Scientist: The target is the transcription factor TFIIB cyclin-like domain-containing protein from Gigaspora margarita.

Target sequence: MGLMTSEERICSKISQRIEELGLLTGRTQNTIAAATIHFITNTFNISLSIEKIALVSGMAVHSIKSVSRMIYSEKMKISDLLGD

Starting nanobody, numbered sequentially along the chain: QVQLQESGGGLVQAGGSLRLSCAVSGSIAHILNMDWYRQAPGKQRELVASLSFRGNTNYADSVKGRFTITRDNAKNTVYLQMNSLKPEDTAVYYCHAFAIVLGGGVGLEHYWGQGTQVTVSS

A model of the two together, with the target as the first chain:
Amino acid sequence: MGLMTSEERICSKISQRIEELGLLTGRTQNTIAAATIHFITNTFNISLSIEKIALVSGMAVHSIKSVSRMIYSEKMKISDLLGD
Amino acid sequence: QVQLQESGGGLVQAGGSLRLSCAVSGSIAHILNMDWYRQAPGKQRELVASLSFRGNTNYADSVKGRFTITRDNAKNTVYLQMNSLKPEDTAVYYCHAFAIVLGGGVGLEHYWGQGTQVTVSS
């Protein structure tokens, strides 16, 4: 059934949509990954600090926040597409 | 390096019970989902039970009311309690995890165990 991994489905759609929207033009793979993880942790209320994400990814906290806010502002358009 | 290790499989008579365990070791930042799959000879692998980090569970119709998935967060271990076992439950059972990883970078990863055999005799 398609309900077995709802968190996995949501995370996969988020990653795919970020790629499709081209929000990532001029950004490194590390920035993209860090911001995606930060967005996911906020979406699911996961206690994983942005400071730890920044440390491991090698990205500045403000860069992660900036990209994550861009992803968040597109959230409503993403949810419109989930009406498949 | 992340590893999933299943245990608790074996041979059991129909109507019996088994409890499978799946221990997760290695550098994982957060587990989003822990699942049990099974694969009988000549069949496709199928989801049996799913447990999200938020506590949501999901079960295949064929096992509802007989199987229960639970988690011990302190041990990073998930269990599958299998009651009222039937010969059709015979399969290799696989543990699966979907997780956030912080090792050499950040990412989303899938992990699978090697499987444990459950055989239910008549």
């Amino acid at each position: 059934m398609g309900l077995m991994t709802s968190e996995e489905r949501i995370c996969s759609k988020i990653s795919q949509r970020i790629e499709e929207l081209g929000l990532l033009t001029g950004r490194t793979q590390n920035t993209i990954a860090a911001a995606t993880i930060h967005f996911i942790t906020n979406t699911f209320n996961i206690s994983l600090s942005i400071e730890k994400i920044a440390l491991v990814s090698g990205m500045a906290v403000h860069s992660i926040k900036s990209v994550s806010r861009m992803i968040y502002s597109e959230k409503m358009k993403i949810s419109d597409l989930l009406g498949d | 390096q992340v590893q999933l290790q299943e245990s608790g499989g074996g041979l059991v008579q129909a109507g019996g019970s088994l409890r499978l365990s799946c221990a997760v070791s290695g550098s994982i930042a957060h587990i989003l989902n822990m699942d049990w799959y099974r694969q009988a000879p000549g069949k496709q692998r199928e989801l049996v039970a799913s447990l999200s980090f938020r506590g949501n569970t999901n079960y295949a119709d064929s096992v509802k009311g007989r199987f229960t998935i639970t988690r011990d967060n302190a041990k990073n271990t998930v269990y599958l309690q299998m009651n009222s076992l039937k010969p059709e439950d015979t399969a290799v059972y696989y543990c699966h995890a979907f997780a956030i990883v912080l090792g050499g970078g950040v990412g989303l990863e899938h992990y699978w165990g090697q499987g444990t055999q459950v055989t239910v005799s008549s």

All structures and outcomes here come from computational prediction rather than measurement.

What does the binder substitution H110R do in the first trial?

Colleague: It is expected to leave affinity about the same. In CDR3, H110 hydrogen-bonds to target E8 and rests against it. Arginine forms a salt bridge instead, and binder framework residue L47 picks up target L3. One polar interaction may simply be standing in for another, so the parent sequence stays.

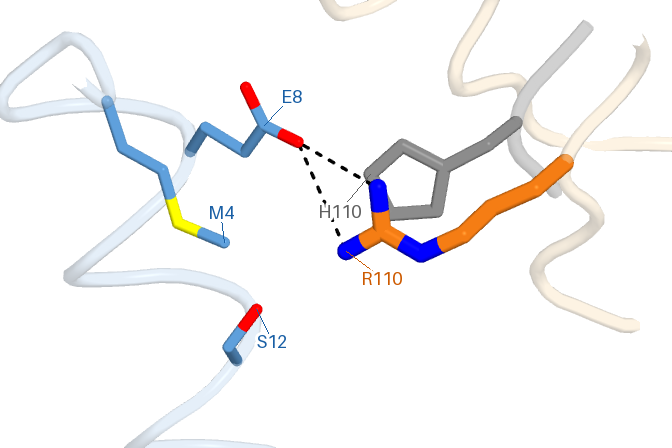
H110R beside target M4, E8 and S12, with the old side chain gray, the new one orange and target residues blue. Dashes in these pictures mark polar contacts in a single prediction; a bond that most other predictions lack is treated as absent in the text.

Scientist: What about V101G, also in CDR3?

Colleague: This one is expected to enhance affinity. Neither residue holds a steady contact with the target, while binder L102 loses target L48 and K52, and binder V106 loses target V56. The contacts don't explain the gain, though glycine might let the loop bend more comfortably. V101G joins the parent sequence.

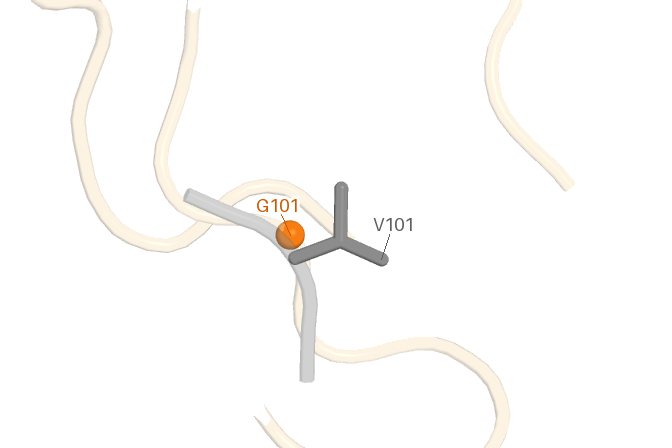
V101G, with no target residue near enough to be drawn.

Scientist: And G105L, further along that loop?

Colleague: It is expected to reduce affinity. Glycine only grazes target V56, whereas leucine lies against target N30 and S57, and binder V106 regains target V56. Placing a hydrophobic side chain against polar residues may cost more than the added contact repays. G105 stays.

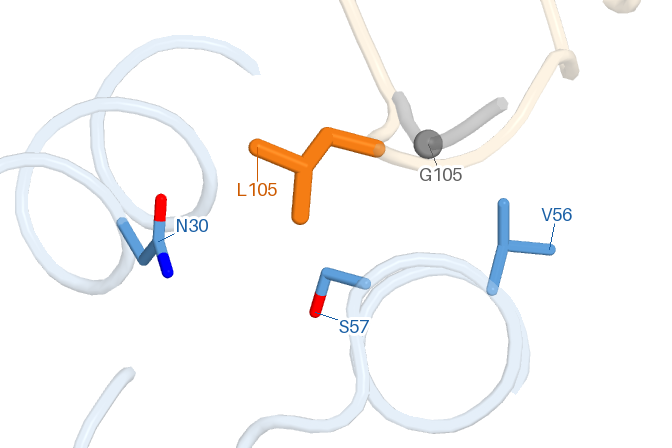
G105L with target N30, V56 and S57.

Scientist: How does G107Y fare?

Colleague: Reduced affinity is expected, so it is dropped. Tyrosine at this CDR3 position only brushes target I37, as glycine does. Binder V106 gains target I53 and V56, but binder L108 loses target I40. The ring may shift the loop without finding useful contacts itself.

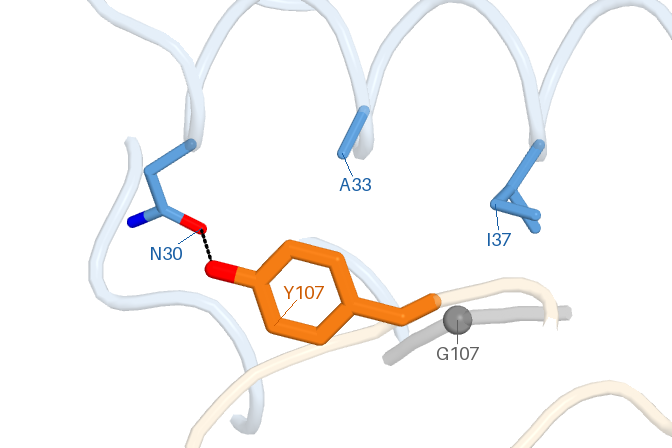
G107Y near target N30, A33 and I37.

Scientist: The next trial combines L32I, S50M, F53Y and L102V. What happens?

Colleague: Together they are expected to reduce affinity. In CDR1, I32 sits closer to target E7 and C11, and in CDR2, M50 settles against target T5. Binder V102 keeps the contact with target V56. However, binder F53 rests on target E7 and F44, while tyrosine only skims target F44 and N45. That loss could be responsible, but the trial doesn't isolate it. None is kept.

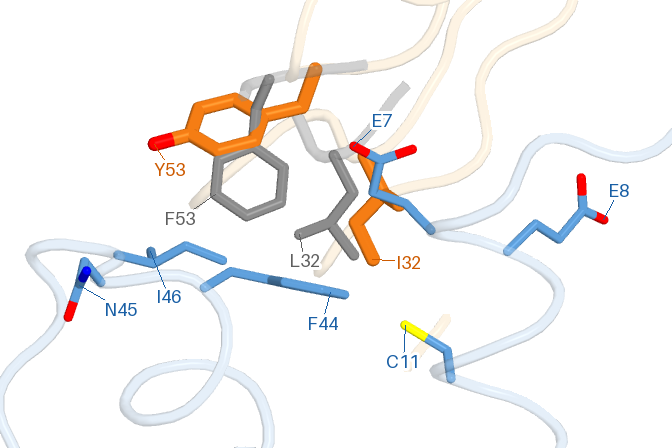
L32I and F53Y with target E7, C11, F44, N45 and I46.

Scientist: What does R54L do alone?

Colleague: It is expected to reduce affinity. This CDR2 arginine makes a salt bridge with target E7. Leucine still touches the glutamate but cannot pair with its charge, which probably explains the decline. The parent sequence retains R54.

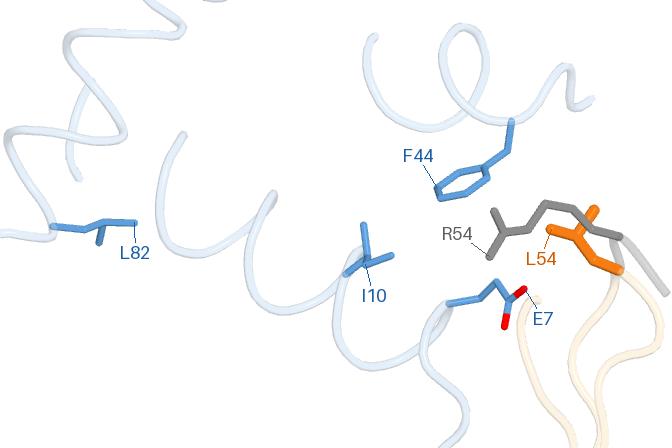
R54L with target E7, I10, F44 and L82.

Scientist: Suppose N33Y, S50W, S52A and G105T come together.

Colleague: A large reduction in affinity is expected, and the set is discarded. In the parent sequence, N33 and S52 meet target T5 and E7 respectively, while S50 grazes target T5 and G105 target V56. The variant cannot be placed reliably, so its contacts are unknown. Large aromatic rings might crowd the area around target T5.

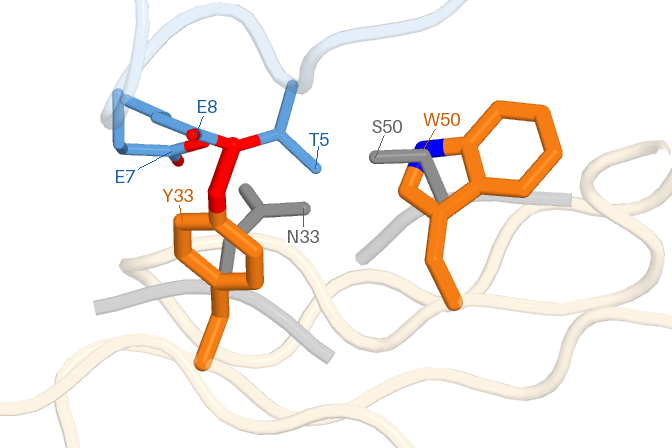
N33Y and S50W with target T5, E7 and E8.

Scientist: Back in CDR3, what about I100M?

Colleague: Methionine is expected to reduce affinity. It keeps isoleucine's contact with target I37 and reaches target I40 and T41, while binder V106 gains target S57. Those additions don't account for the loss. Perhaps the stiffer, branched isoleucine suits this hydrophobic helix better, and it remains in place.

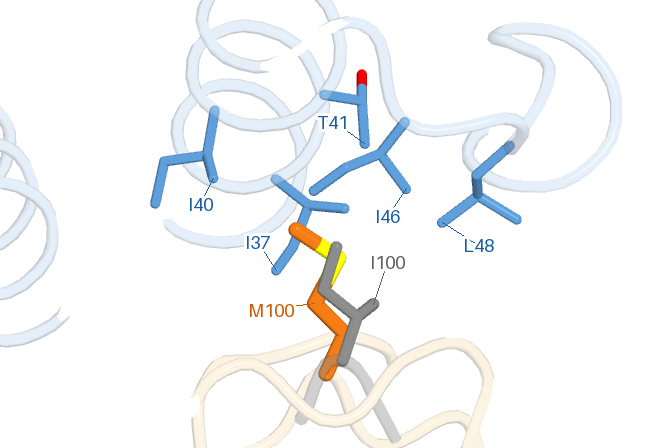
I100M among target I37, I40, T41, I46 and L48.

Scientist: And L32V in CDR1?

Colleague: Expected affinity hardly moves. Leucine lightly touches target E7, C11 and I46, and valine fits more closely against the first two. Meanwhile, binder F98 loses target C11 and binder L108 loses target I37. The gains, which include binder N58 meeting target L3, may offset the losses. The parent sequence is unchanged.

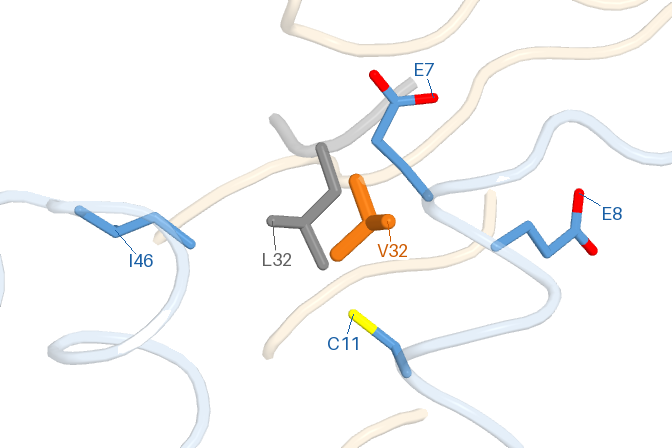
L32V with target E7, E8, C11 and I46.

Scientist: What comes of L32Y, N33M, F53V and F98M?

Colleague: They are expected to reduce affinity sharply, and none carries forward. The original residues line the target surface around T5, E7, E8, C11 and F44. No trustworthy bound arrangement emerges for the variant. Removing both phenylalanine rings while enlarging CDR1 side chains may spoil the fit, but no single substitution can be blamed.

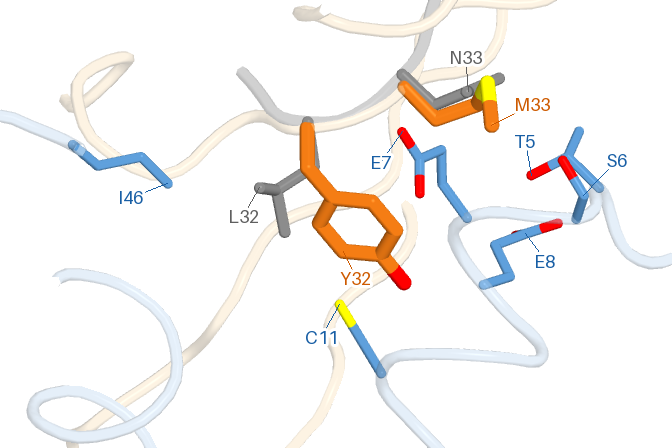
L32Y and N33M overlaid on the parent sequence's pose, near target T5, E7, E8 and C11.

Scientist: What does L102I do?

Colleague: It is expected to enhance affinity, and it enters the parent sequence. Both side chains rest against target V56 from CDR3, so the contacts offer no clear reason. Isoleucine branches nearer the backbone while keeping leucine's size, which might fit this hydrophobic spot better.

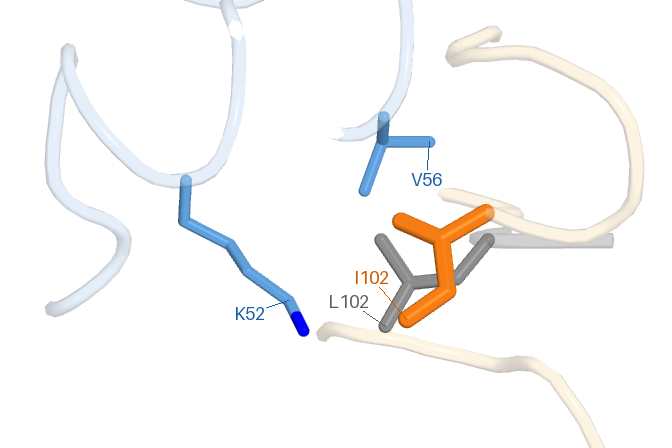
L102I beside target K52 and V56.

Scientist: How about L32Y, N33H, F98L and V106N?

Colleague: Affinity is expected to fall steeply, so the parent sequence stands. Beforehand, binder V106 lies against target A34 and I37, F98 against target E8 and C11, and N33 against target T5, with binder L32 only loosely engaged. The variant's placement is uncertain. Polar asparagine facing a hydrophobic patch is one plausible cause, and the missing aromatic ring is another.

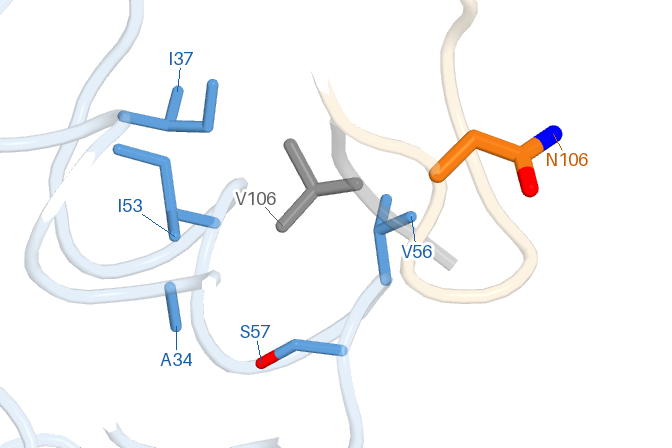
V106N overlaid on the parent sequence's pose, with target A34, I37, I53, V56 and S57.

Scientist: And V106I by itself?

Colleague: No real change in affinity is expected. Isoleucine keeps target A34 and I37 and adds target I53. Binder N33 and N56 gain hydrogen bonds to target T5 and E7 respectively, without evident benefit. The patch seems to tolerate a slightly larger hydrophobic residue, but V106 stays.

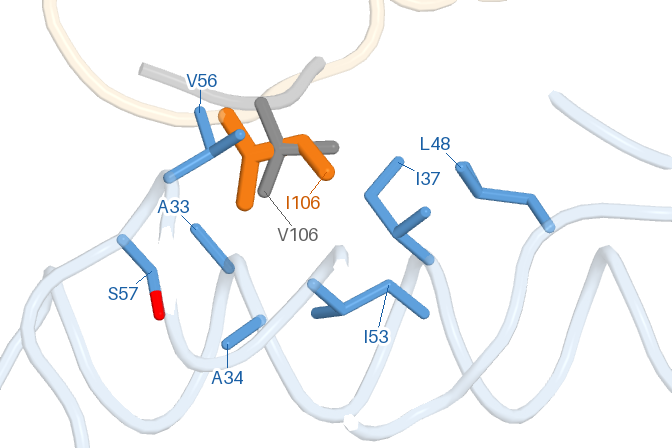
V106I with target A34, I37, I53 and their neighbors.

Scientist: What happens with R54H, F98W, I102F and G105A?

Colleague: This combination is expected to reduce affinity greatly and is set aside. It replaces the arginine that pairs with target E7, enlarges the residues contacting target E8, C11 and V56, and adds a methyl group at binder position 105. Lost charge pairing and crowding are both possible, but there is no dependable complex to check them against.

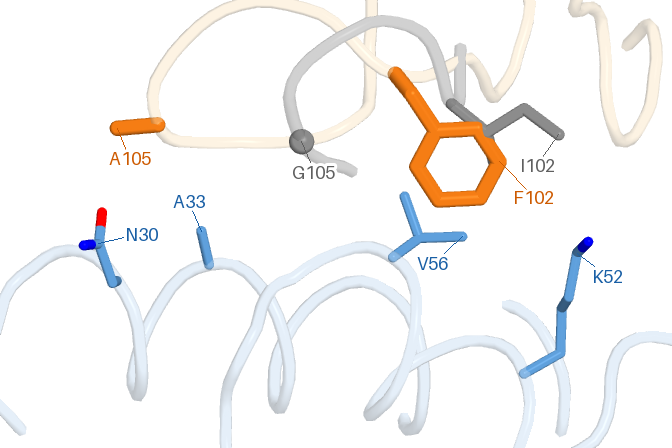
I102F and G105A overlaid on the parent sequence's pose, with target N30, A33, K52 and V56.

Scientist: What if F98I is the only substitution?

Colleague: That alone is expected to reduce affinity severely. F98, in CDR3, lies against target E8 and C11, and with isoleucine the binder has no convincing position on the target. The flat ring seems to matter, which fits the steep losses in the combinations containing methionine, leucine or the larger tryptophan here. F98 is retained.

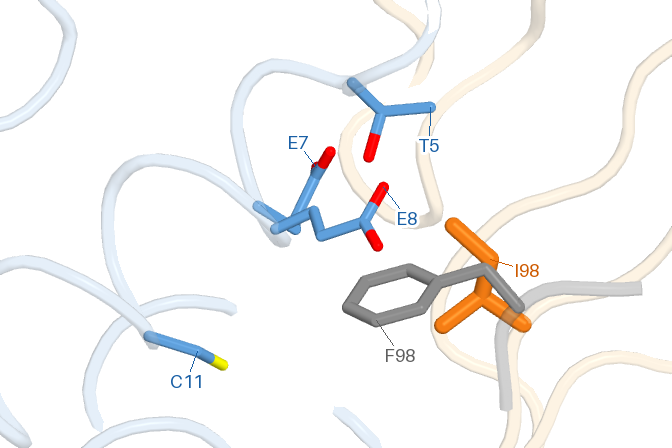
F98I with target T5, E7, E8 and C11.

Scientist: And a trial of N33S, S52I, N58D and H110R?

Colleague: The set is expected to enhance affinity, and all four are kept. Binder R110 swaps histidine's hydrogen bond for a salt bridge with target E8 while still resting against it. Binder I52 stays against target E7 without serine's hydrogen bond, S33 loosens from target T5, and position 58 has no steady contact either way. Binder L47 gains target T5 and F98 gains target E7, while F53 loses target F44. Since H110R alone makes little difference in the starting design, the credit belongs to the group.

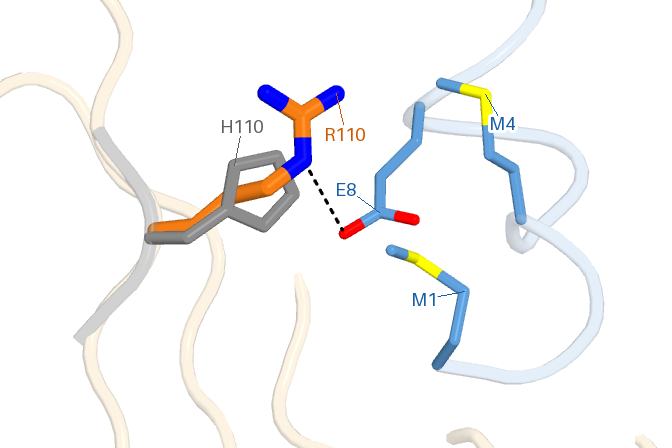
H110R with target M1, M4 and E8.

Scientist: Which design is best overall?

Colleague: The one carrying N33S, S52I, N58D, V101G, L102I and H110R. Its predicted affinity is far better than the starting design's, with moderate confidence in the modelled interface.

Final sequence: QVQLQESGGGLVQAGGSLRLSCAVSGSIAHILSMDWYRQAPGKQRELVASLIFRGNTDYADSVKGRFTITRDNAKNTVYLQMNSLKPEDTAVYYCHAFAIGIGGGVGLERYWGQGTQVTVSS

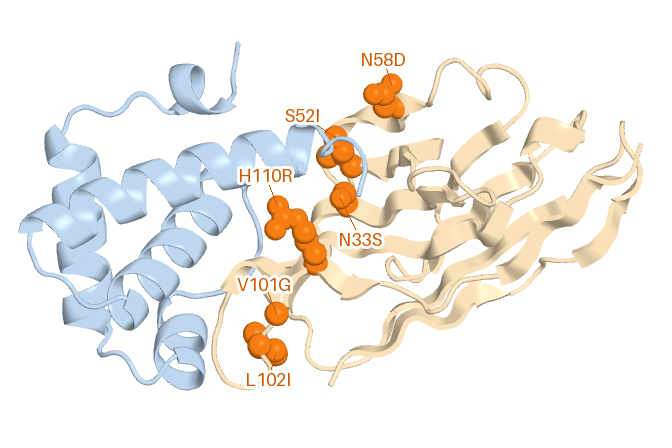
The final complex, with the target pale blue, the binder pale orange and side chains that differ from the start as orange spheres.

Scientist: So what does this target want from a binder?

Colleague: The predictions favor arginines at binder positions 54 and 110 facing the target's acidic E7 and E8, with firmer evidence for R54. They strongly favor phenylalanine at 98, against target E7, E8 and C11.

For the hydrophobic surface, they favor branched aliphatic side chains in CDR3: I100 on target I37 and L48, I102 on target V56, valine or isoleucine at 106 on target A34 and I37, and L108 on target I37 and I40. Glycine is preferred at binder position 101.

They disfavor replacing binder F98, removing the charge at 54, putting methionine at 100, or adding bulk at 105 or 107, even where that creates extra contacts.